The binder covers a β-sheet face of an ABM domain-containing protein from the Terrabacteria group, along with the sheet's edge and the helix beside it. Its first helix lies across the face, while its second strand pairs with the edge.

Target: MFARVSTYKGSPGRAVEASRQIEETTDRLRAMTGFAGAYLLIDNTSGKALTITLWESAEAMQASAAAANPLRDMVAQALGAAEPPSVEMFEVASRI

Starting binder: QDILKIVVAILRRAFRDDFKNDNDFDQFIYDFVAAFRNNRRDRDDDDDDDDDDDDSRLRKYTYKFKLADGRVIYITALLRD

Backbone model:
């Protein structure tokens, strides 16, 4: 299982607006092969936010990137971010 | 459970430095894990009749954490079930 993690430096008080945008974003991703889930964390006080998307394979995660990139920019705008988000990818240890 | 451990590791990497000390961060993680487990246990509360489980459906879970220093953290999880 693989994770793509995006970190945003947004503005305080944007949690409701950003959550709506992120929900729309995940509707586009959930139909893609290998999508396994998502988490959104918003520190509404500082404006920092984190999205985590989970994928069943590295291939599925890589194939999703073209759809995910512009959606990430829309989320950053909804959060009021002045800087581009940072993006990291992880291989998840096997589940047992 | 392994997914939850990885989410916790990601939170430590991305958010630990936003906390004053390890104890405050660890308390936040404990509360998050407890809330996540409780909601997962309650998801079958409606009389599931079973028959077909099309796992294409996503379910949304929203959590609000008010920390001792006044910080408010919202977590939304979208999980296939």
């Amino acid at each position: 299982m693989f994770a793509r993690v995006s970190t945003y430096k947004g503005s305080p008080g944007r949690a409701v607006e950003a959550s709506r945008q992120i929900e729309e974003t995940t509707d586009r991703l959930r139909a893609m092969t290998g999508f396994a889930g998502a988490y959104l964390l918003i520190d509404n006080t500082s404006g920092k936010a984190l999205t985590i998307t989970l994928w069943e394979s590295a291939e599925a995660m890589q194939a999703s990137a073209a759809a995910a990139n512009p959606l990430r920019d829309m989320v950053a705008q909804a959060l009021g971010a002045a800087e581009p988000p940072s993006v990291e990818m992880f291989e998840v240890a096997s589940r047992i | 459970q392994d997914i939850l451990k990885i989410v916790v590791a990601i939170l430590r990497r991305a958010f630990r430095d936003d906390f004053k000390n390890d104890n405050d961060f660890d308390q936040f993680i404990y509360d998050f894990v407890a809330a996540f487990r409780n909601n997962r246990r309650d998801r079958d509360d409606d009389d599931d009749d079973d028959d077909d489980d099309d796992d294409s459906r996503l379910r949304k879970y929203t959590y609000k954490f008010k920390l001792a220093d006044g910080r408010v953290i919202y977590i939304t999880a979208l999980l296939r079930d």

All structures and binding outcomes here are computed, and none is measured. Each design is compared with its parent, the best so far, and substitutions are always in the binder.

## Design 1: position 14

p.Ala14Ser changes a first-helix residue that touches target Leu50 and hydrogen-bonds through its backbone to target Lys48. Predicted binding holds, and the parent stays. Serine keeps both contacts, probably because it is nearly as small.

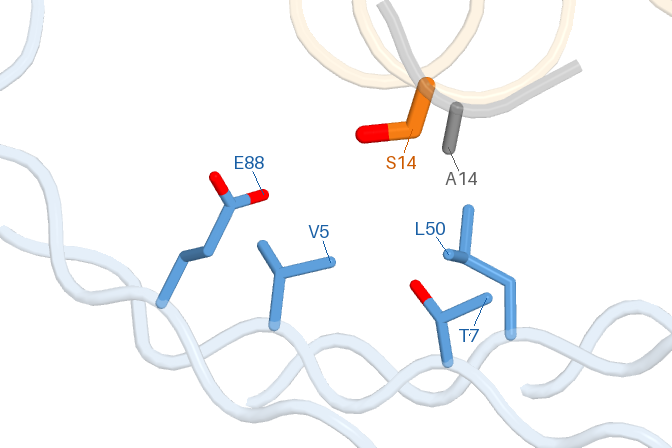
p.Ala14Ser near target Val5, Thr7, Leu50 and Glu88, with the old side chain gray, the new one orange and the target blue. Throughout, dashed lines are the polar contacts of just the one model drawn; some don't hold up in repeat predictions, and the text doesn't count them.

## Design 2: positions 24, 38 and 58

In p.Asp24Ala + p.Asn38Arg + p.Leu58Trp, only first-strand Leu58 starts with steady contacts, against target Arg30 and Phe35. All told, this variant is predicted to bind more strongly and becomes the parent. Trp58 extends the contact to target Ala36 and Gly37, while the other two remain off the interface. The broad indole is a plausible cause, though it is not tested alone.

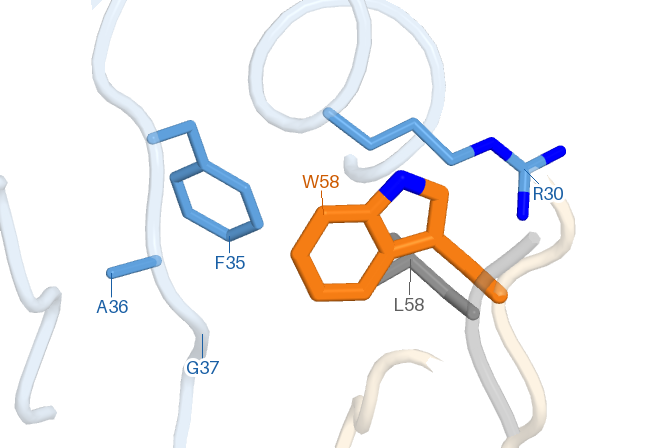
p.Leu58Trp with target Arg30, Phe35, Ala36 and Gly37.

## Design 3: positions 71, 75 and 78

p.Arg71Tyr + p.Ile75Met + p.Leu78Ile alters the pairing strand. Arg71 forms a salt bridge with target Asp43, Ile75 touches target Leu41, and Leu78 meets target Phe35 and Ala38. Applied to the parent, the set strongly disfavors predicted binding and is dropped. No reliable complex emerges, so the lost charge cannot be separated from the changes in shape.

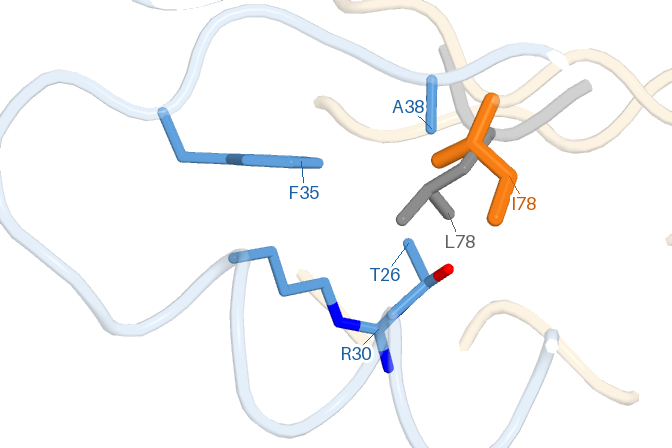
p.Leu78Ile with target Thr26, Arg30, Phe35 and Ala38.

## Design 4: position 76

p.Thr76Phe replaces a strand residue held to target Leu40 by a backbone hydrogen bond. It is worth a look because it improves predicted binding, giving a new parent. Phe76 keeps that bond and lies against target Ser19, Leu40 and Ile42. The ring likely fills a largely hydrophobic space between helix and sheet that threonine leaves open.

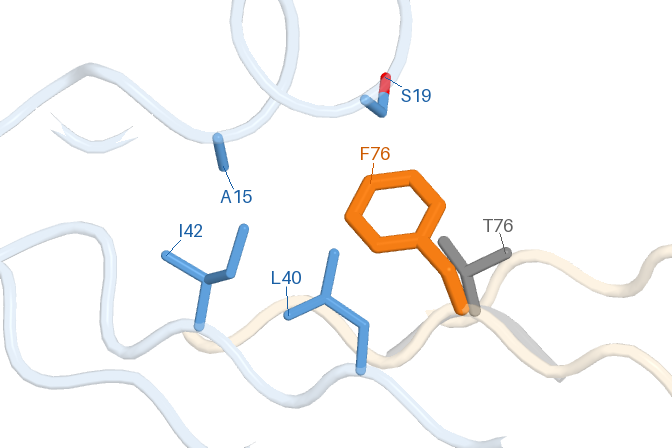
p.Thr76Phe with target Ala15, Ser19, Leu40 and Ile42.

## Design 5: position 79

Binder Leu79 rests on target Tyr39. With p.Leu79Tyr, the model puts the binder on par with the parent, which stays. The new ring only grazes target Tyr39, suggesting that its extra size goes unused.

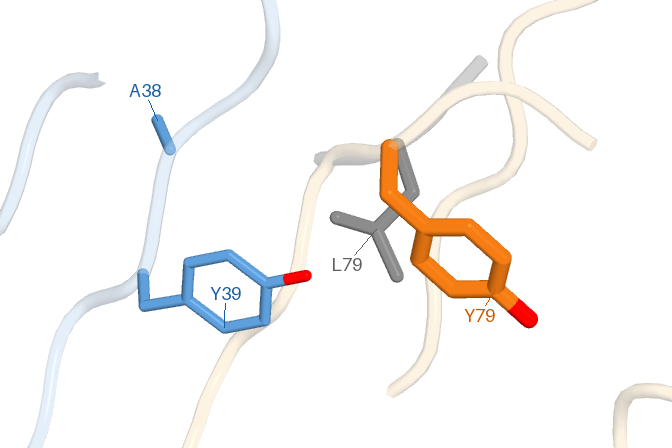
p.Leu79Tyr beside target Ala38 and Tyr39.

## Design 6: position 3

p.Ile3Val shortens a helix side chain touching target Met1. When it is applied, predicted binding should persist about unchanged, so it is not kept. Valine merely brushes target Met1, Tyr39 and Leu54, so the original contact probably contributes little.

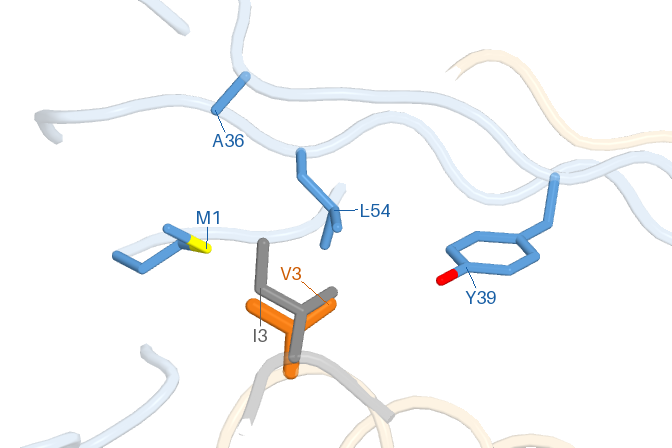
p.Ile3Val near target Met1, Tyr39 and Leu54.

## Design 7: positions 3, 6 and 10

p.Ile3Met + p.Ile6Tyr + p.Ile10Trp enlarges the helix face. Ile3 touches target Met1, Ile6 meets target Met1 and Val92, and Ile10 sits on target Val5 and Ile52. Computed binding holds, and the parent stays. Met3 shifts to target Leu54 and Val92, Tyr6 keeps Val92, and Trp10 adds target Ala3, Phe90 and Val92. This surface seems to accommodate bulk without rewarding it.

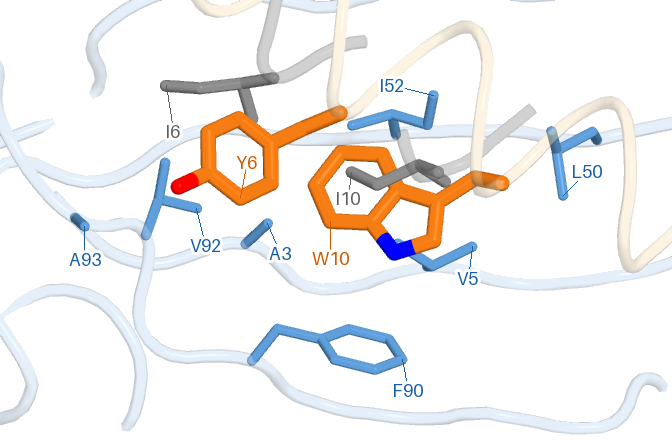
p.Ile10Trp and p.Ile6Tyr with target Ala3, Val5, Ile52, Phe90 and Val92.

## Design 8: position 6

p.Ile6Met changes the residue against target Met1 and Val92. Overall, the variant is predicted to bind no differently and is set aside. Methionine trades target Met1 for Ala3, apparently an even hydrophobic exchange.

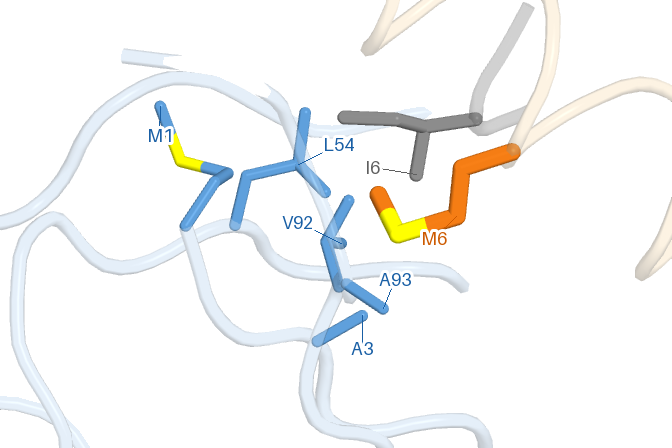
p.Ile6Met with target Met1, Ala3 and Val92.

## Design 9: positions 15, 36 and 74

Before p.Phe15Trp + p.Phe36Asp + p.Tyr74Gly, Phe15 touches target Leu41, Asp43 and Lys48, Phe36 skims target Tyr39, and Tyr74 contacts target Ala15, Val16 and Asn44. The set is binding-neutral in the model and is not adopted. Trp15 meets target Leu41, Ile42, Ala49 and Leu50, Asp36 hydrogen-bonds to target Tyr39, and Gly74 retains only the backbone bond to target Ile42. Gains may offset losses.

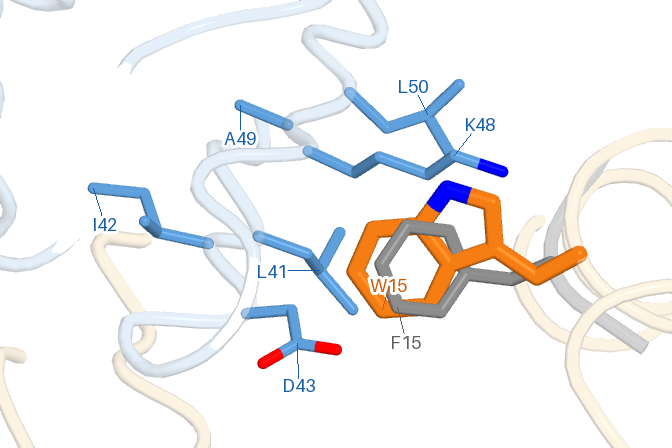
p.Phe15Trp with target Leu41, Ile42, Ala49 and Leu50.

## Design 10: positions 3, 7 and 75

p.Ile3Pro + p.Val7Ala + p.Ile75Ala trims residues touching target Met1, Tyr39 and Leu41, respectively. The combination improves predicted binding and becomes the parent. Pro3 moves to target Leu54, Ala7 keeps Tyr39, and Ala75 makes only faint contact. Binder Leu4 gains a backbone hydrogen bond to target Tyr39, and binder Phe32 reaches target Leu41. Smaller side chains may let the helices settle better, but no single substitution can take the credit.

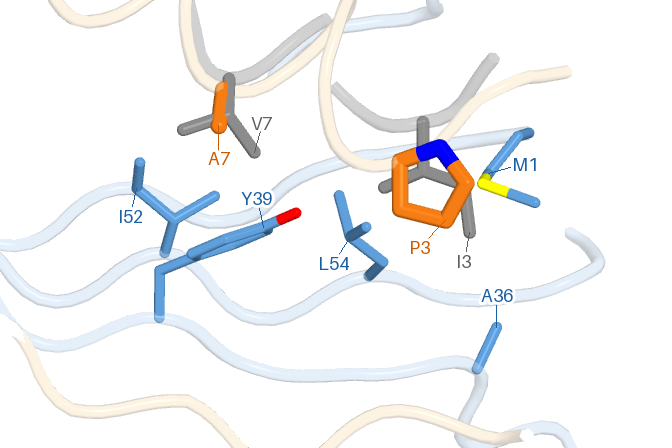
p.Ile3Pro and p.Val7Ala near target Met1, Tyr39 and Leu54.

## Design 11: position 77

Strand residue Ala77 sits against target Tyr39. With p.Ala77Val, the prediction is a poorer binder than the parent, which stays. Valine keeps that contact, but binder Pro3, Phe32 and Phe36 lose target Leu54, Leu41 and Tyr39, respectively. The branched side chain probably crowds a tight junction.

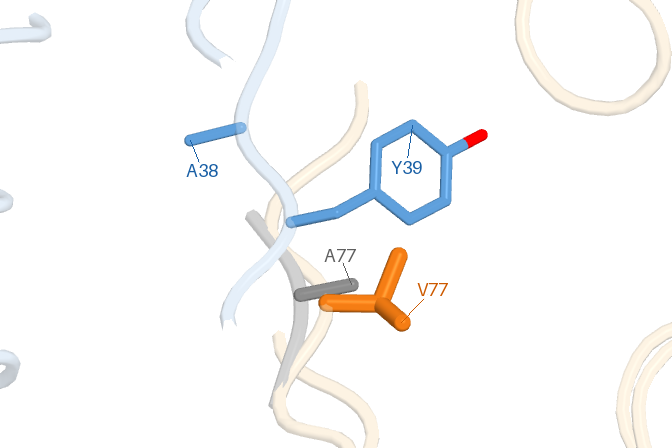
p.Ala77Val beside target Ala38 and Tyr39.

## Design 12: positions 1, 11 and 71

In p.Gln1Tyr + p.Leu11Met + p.Arg71Lys, the original Gln1 grazes target Met1 and Ser94, Leu11 touches target Leu41, and Arg71 meets target Asp43 and Thr45. Predicted binding weakens, and the set is dropped. Tyr1 has no steady partner, Met11 keeps its contact, and Lys71 preserves the Asp43 salt bridge. Binder Asp18 now approaches target Asp43, so repulsion may contribute, along with lost helix packing.

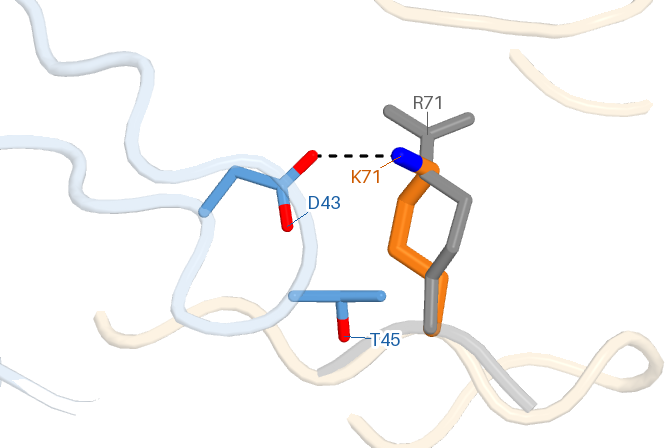
p.Arg71Lys with target Asp43 and Thr45.

## Design 13: positions 2, 14 and 72

For p.Asp2Arg + p.Ala14Ser + p.Val72Thr, Asp2 starts without steady contact, Ala14 meets target Lys48 and Leu50, and Val72 touches target Asn44 and bonds through its backbone to Asn44 and Thr45. Predicted binding holds, leaving the parent in place. Arg2 stays unengaged, Ser14 keeps only Leu50, and Thr72 retains both backbone bonds, so the losses seem minor.

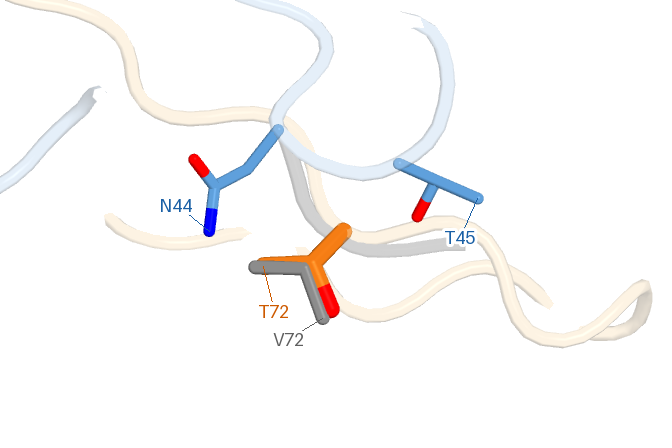
p.Val72Thr with target Asn44 and Thr45.

## Design 14: positions 11, 72 and 77

p.Leu11Val + p.Val72Thr + p.Ala77Val changes residues against target Leu41, Asn44 and Tyr39, respectively. All told, the variant is predicted to bind far more weakly and is discarded. As in design 11, binder Pro3 and Phe32 lose contacts, which implicates Val77. Val11 still touches target Leu41, but its shorter reach may add to the loss, as may binder Lys60 nearing the like-charged target Arg30.

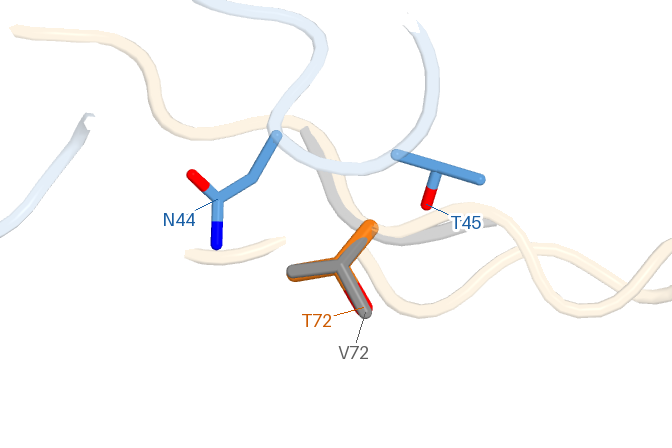
p.Val72Thr beside target Asn44 and Thr45.

## Design 15: position 72

p.Val72Thr alone tests the residue against target Asn44 and Thr45. It is binding-neutral in the prediction, and the parent stays. Packing on Asn44 goes while both backbone bonds survive, suggesting that the main chain matters most here.

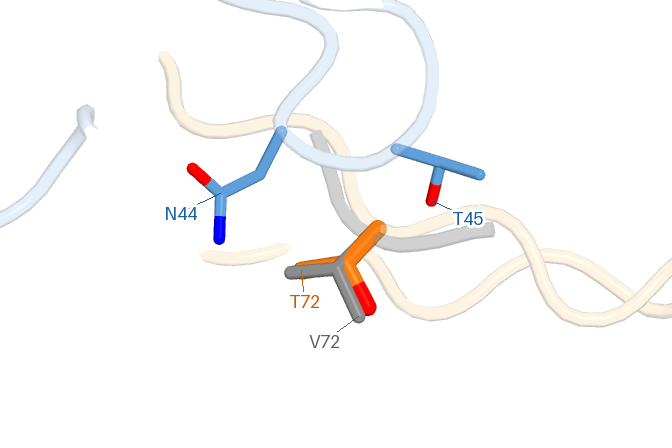
p.Val72Thr next to target Asn44 and Thr45.

## Design 16: positions 3, 14 and 28

p.Pro3Phe + p.Ala14Leu + p.Phe28Thr replaces residues packed against target Leu54, Leu50 and Leu41, respectively. Together they impair predicted binding and are not kept. Phe3 moves to target Tyr39, Leu14 spreads over target Lys48, Ala49 and Leu50, and Thr28 loses contact. The bond from binder Leu4 to target Tyr39 also disappears, so added bulk may displace the helix.

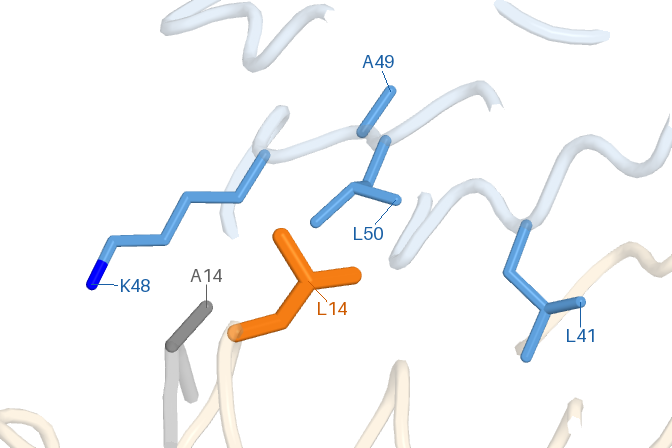
p.Ala14Leu with target Leu41, Lys48, Ala49 and Leu50, the old binder overlaid on the new pose.

## Design 17: positions 10, 58 and 73

Before p.Ile10Lys + p.Trp58Ile + p.Ile73Val, Ile10 covers target Val5 and Ile52, Trp58 spans target Arg30 and Phe35 to Gly37, and Ile73 touches target Asp43. The predicted result is a much poorer binder, so the parent stays. No trustworthy pose is found. Placing a charge on a hydrophobic patch and removing the indole are both plausible causes.

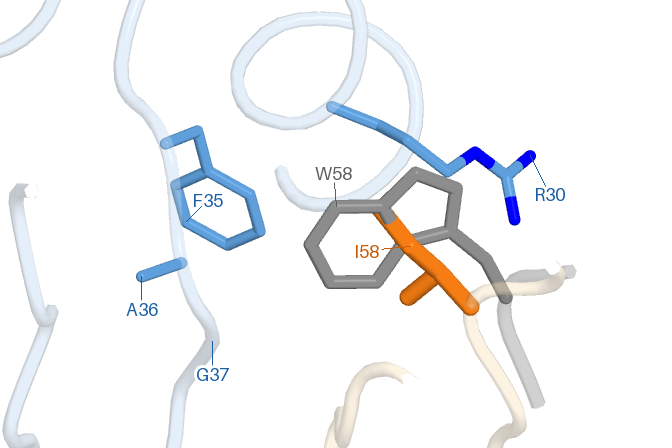
p.Trp58Ile with target Arg30, Phe35, Ala36 and Gly37.

## Design 18: positions 6, 9 and 79

In p.Ile6Val + p.Ala9Ser + p.Leu79Phe, Ile6 initially touches target Met1 and Val92, Ala9 has no steady partner, and Leu79 meets target Tyr39. Binding is expected to weaken, and the set is dropped. Val6 keeps only Val92, Ser9 remains unengaged, and Phe79 adds target Gly37, Ala38 and Leu54. Binder Lys60 loses its hydrogen bond to target Thr26, but the contacts do not single out a cause.

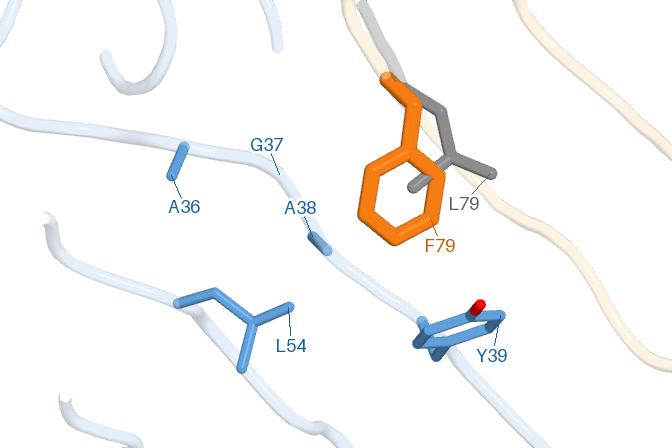
p.Leu79Phe with target Gly37, Ala38, Tyr39 and Leu54.

## What the predictions favor

The best overall is design 10, which also carries the substitutions of designs 2 and 4. It has a confidently modelled interface and is predicted to bind far better than the start.

Final binder: QDPLKIAVAILRRAFRDDFKNDNAFDQFIYDFVAAFRRNRRDRDDDDDDDDDDDDSRWRKYTYKFKLADGRVIYAFALLRD

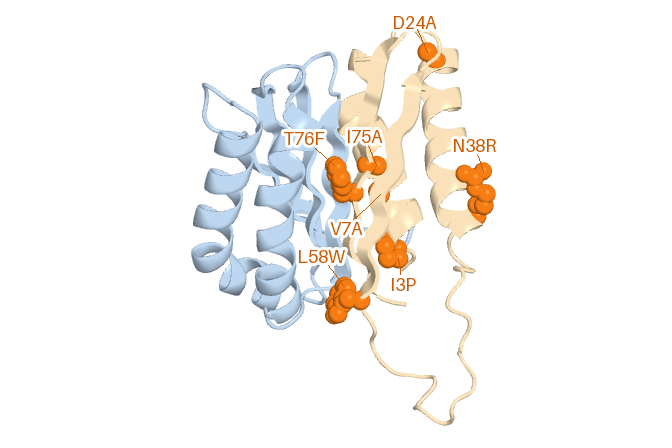
The final complex, with the target pale blue, the binder pale orange and side chains that differ from the start as orange spheres.

The predictions favor a strand whose backbone at binder positions 72, 74, 76 and 78 pairs with target Asn44, Ile42, Leu40 and Ala38. Phenylalanine at 76 is the clearest single gain, and tryptophan at 58 belongs to another improving design. Hydrophobic binder residues at 6, 10, 11, 28 and 32 cover the sheet face. Around it, binder Arg13, Asp18, Lys60 and Arg71 pair with target Glu88, Lys48, Glu23 and Asp43.

Near target Tyr39 and Leu41, the models favor compact residues: alanine at binder position 77 and, as a group, Pro3, Ala7 and Ala75. Avoid valine at 77. On evidence from combined substitutions only, be wary of a charge at 10, bulk at 14 and reworking several side chains of the pairing strand at once.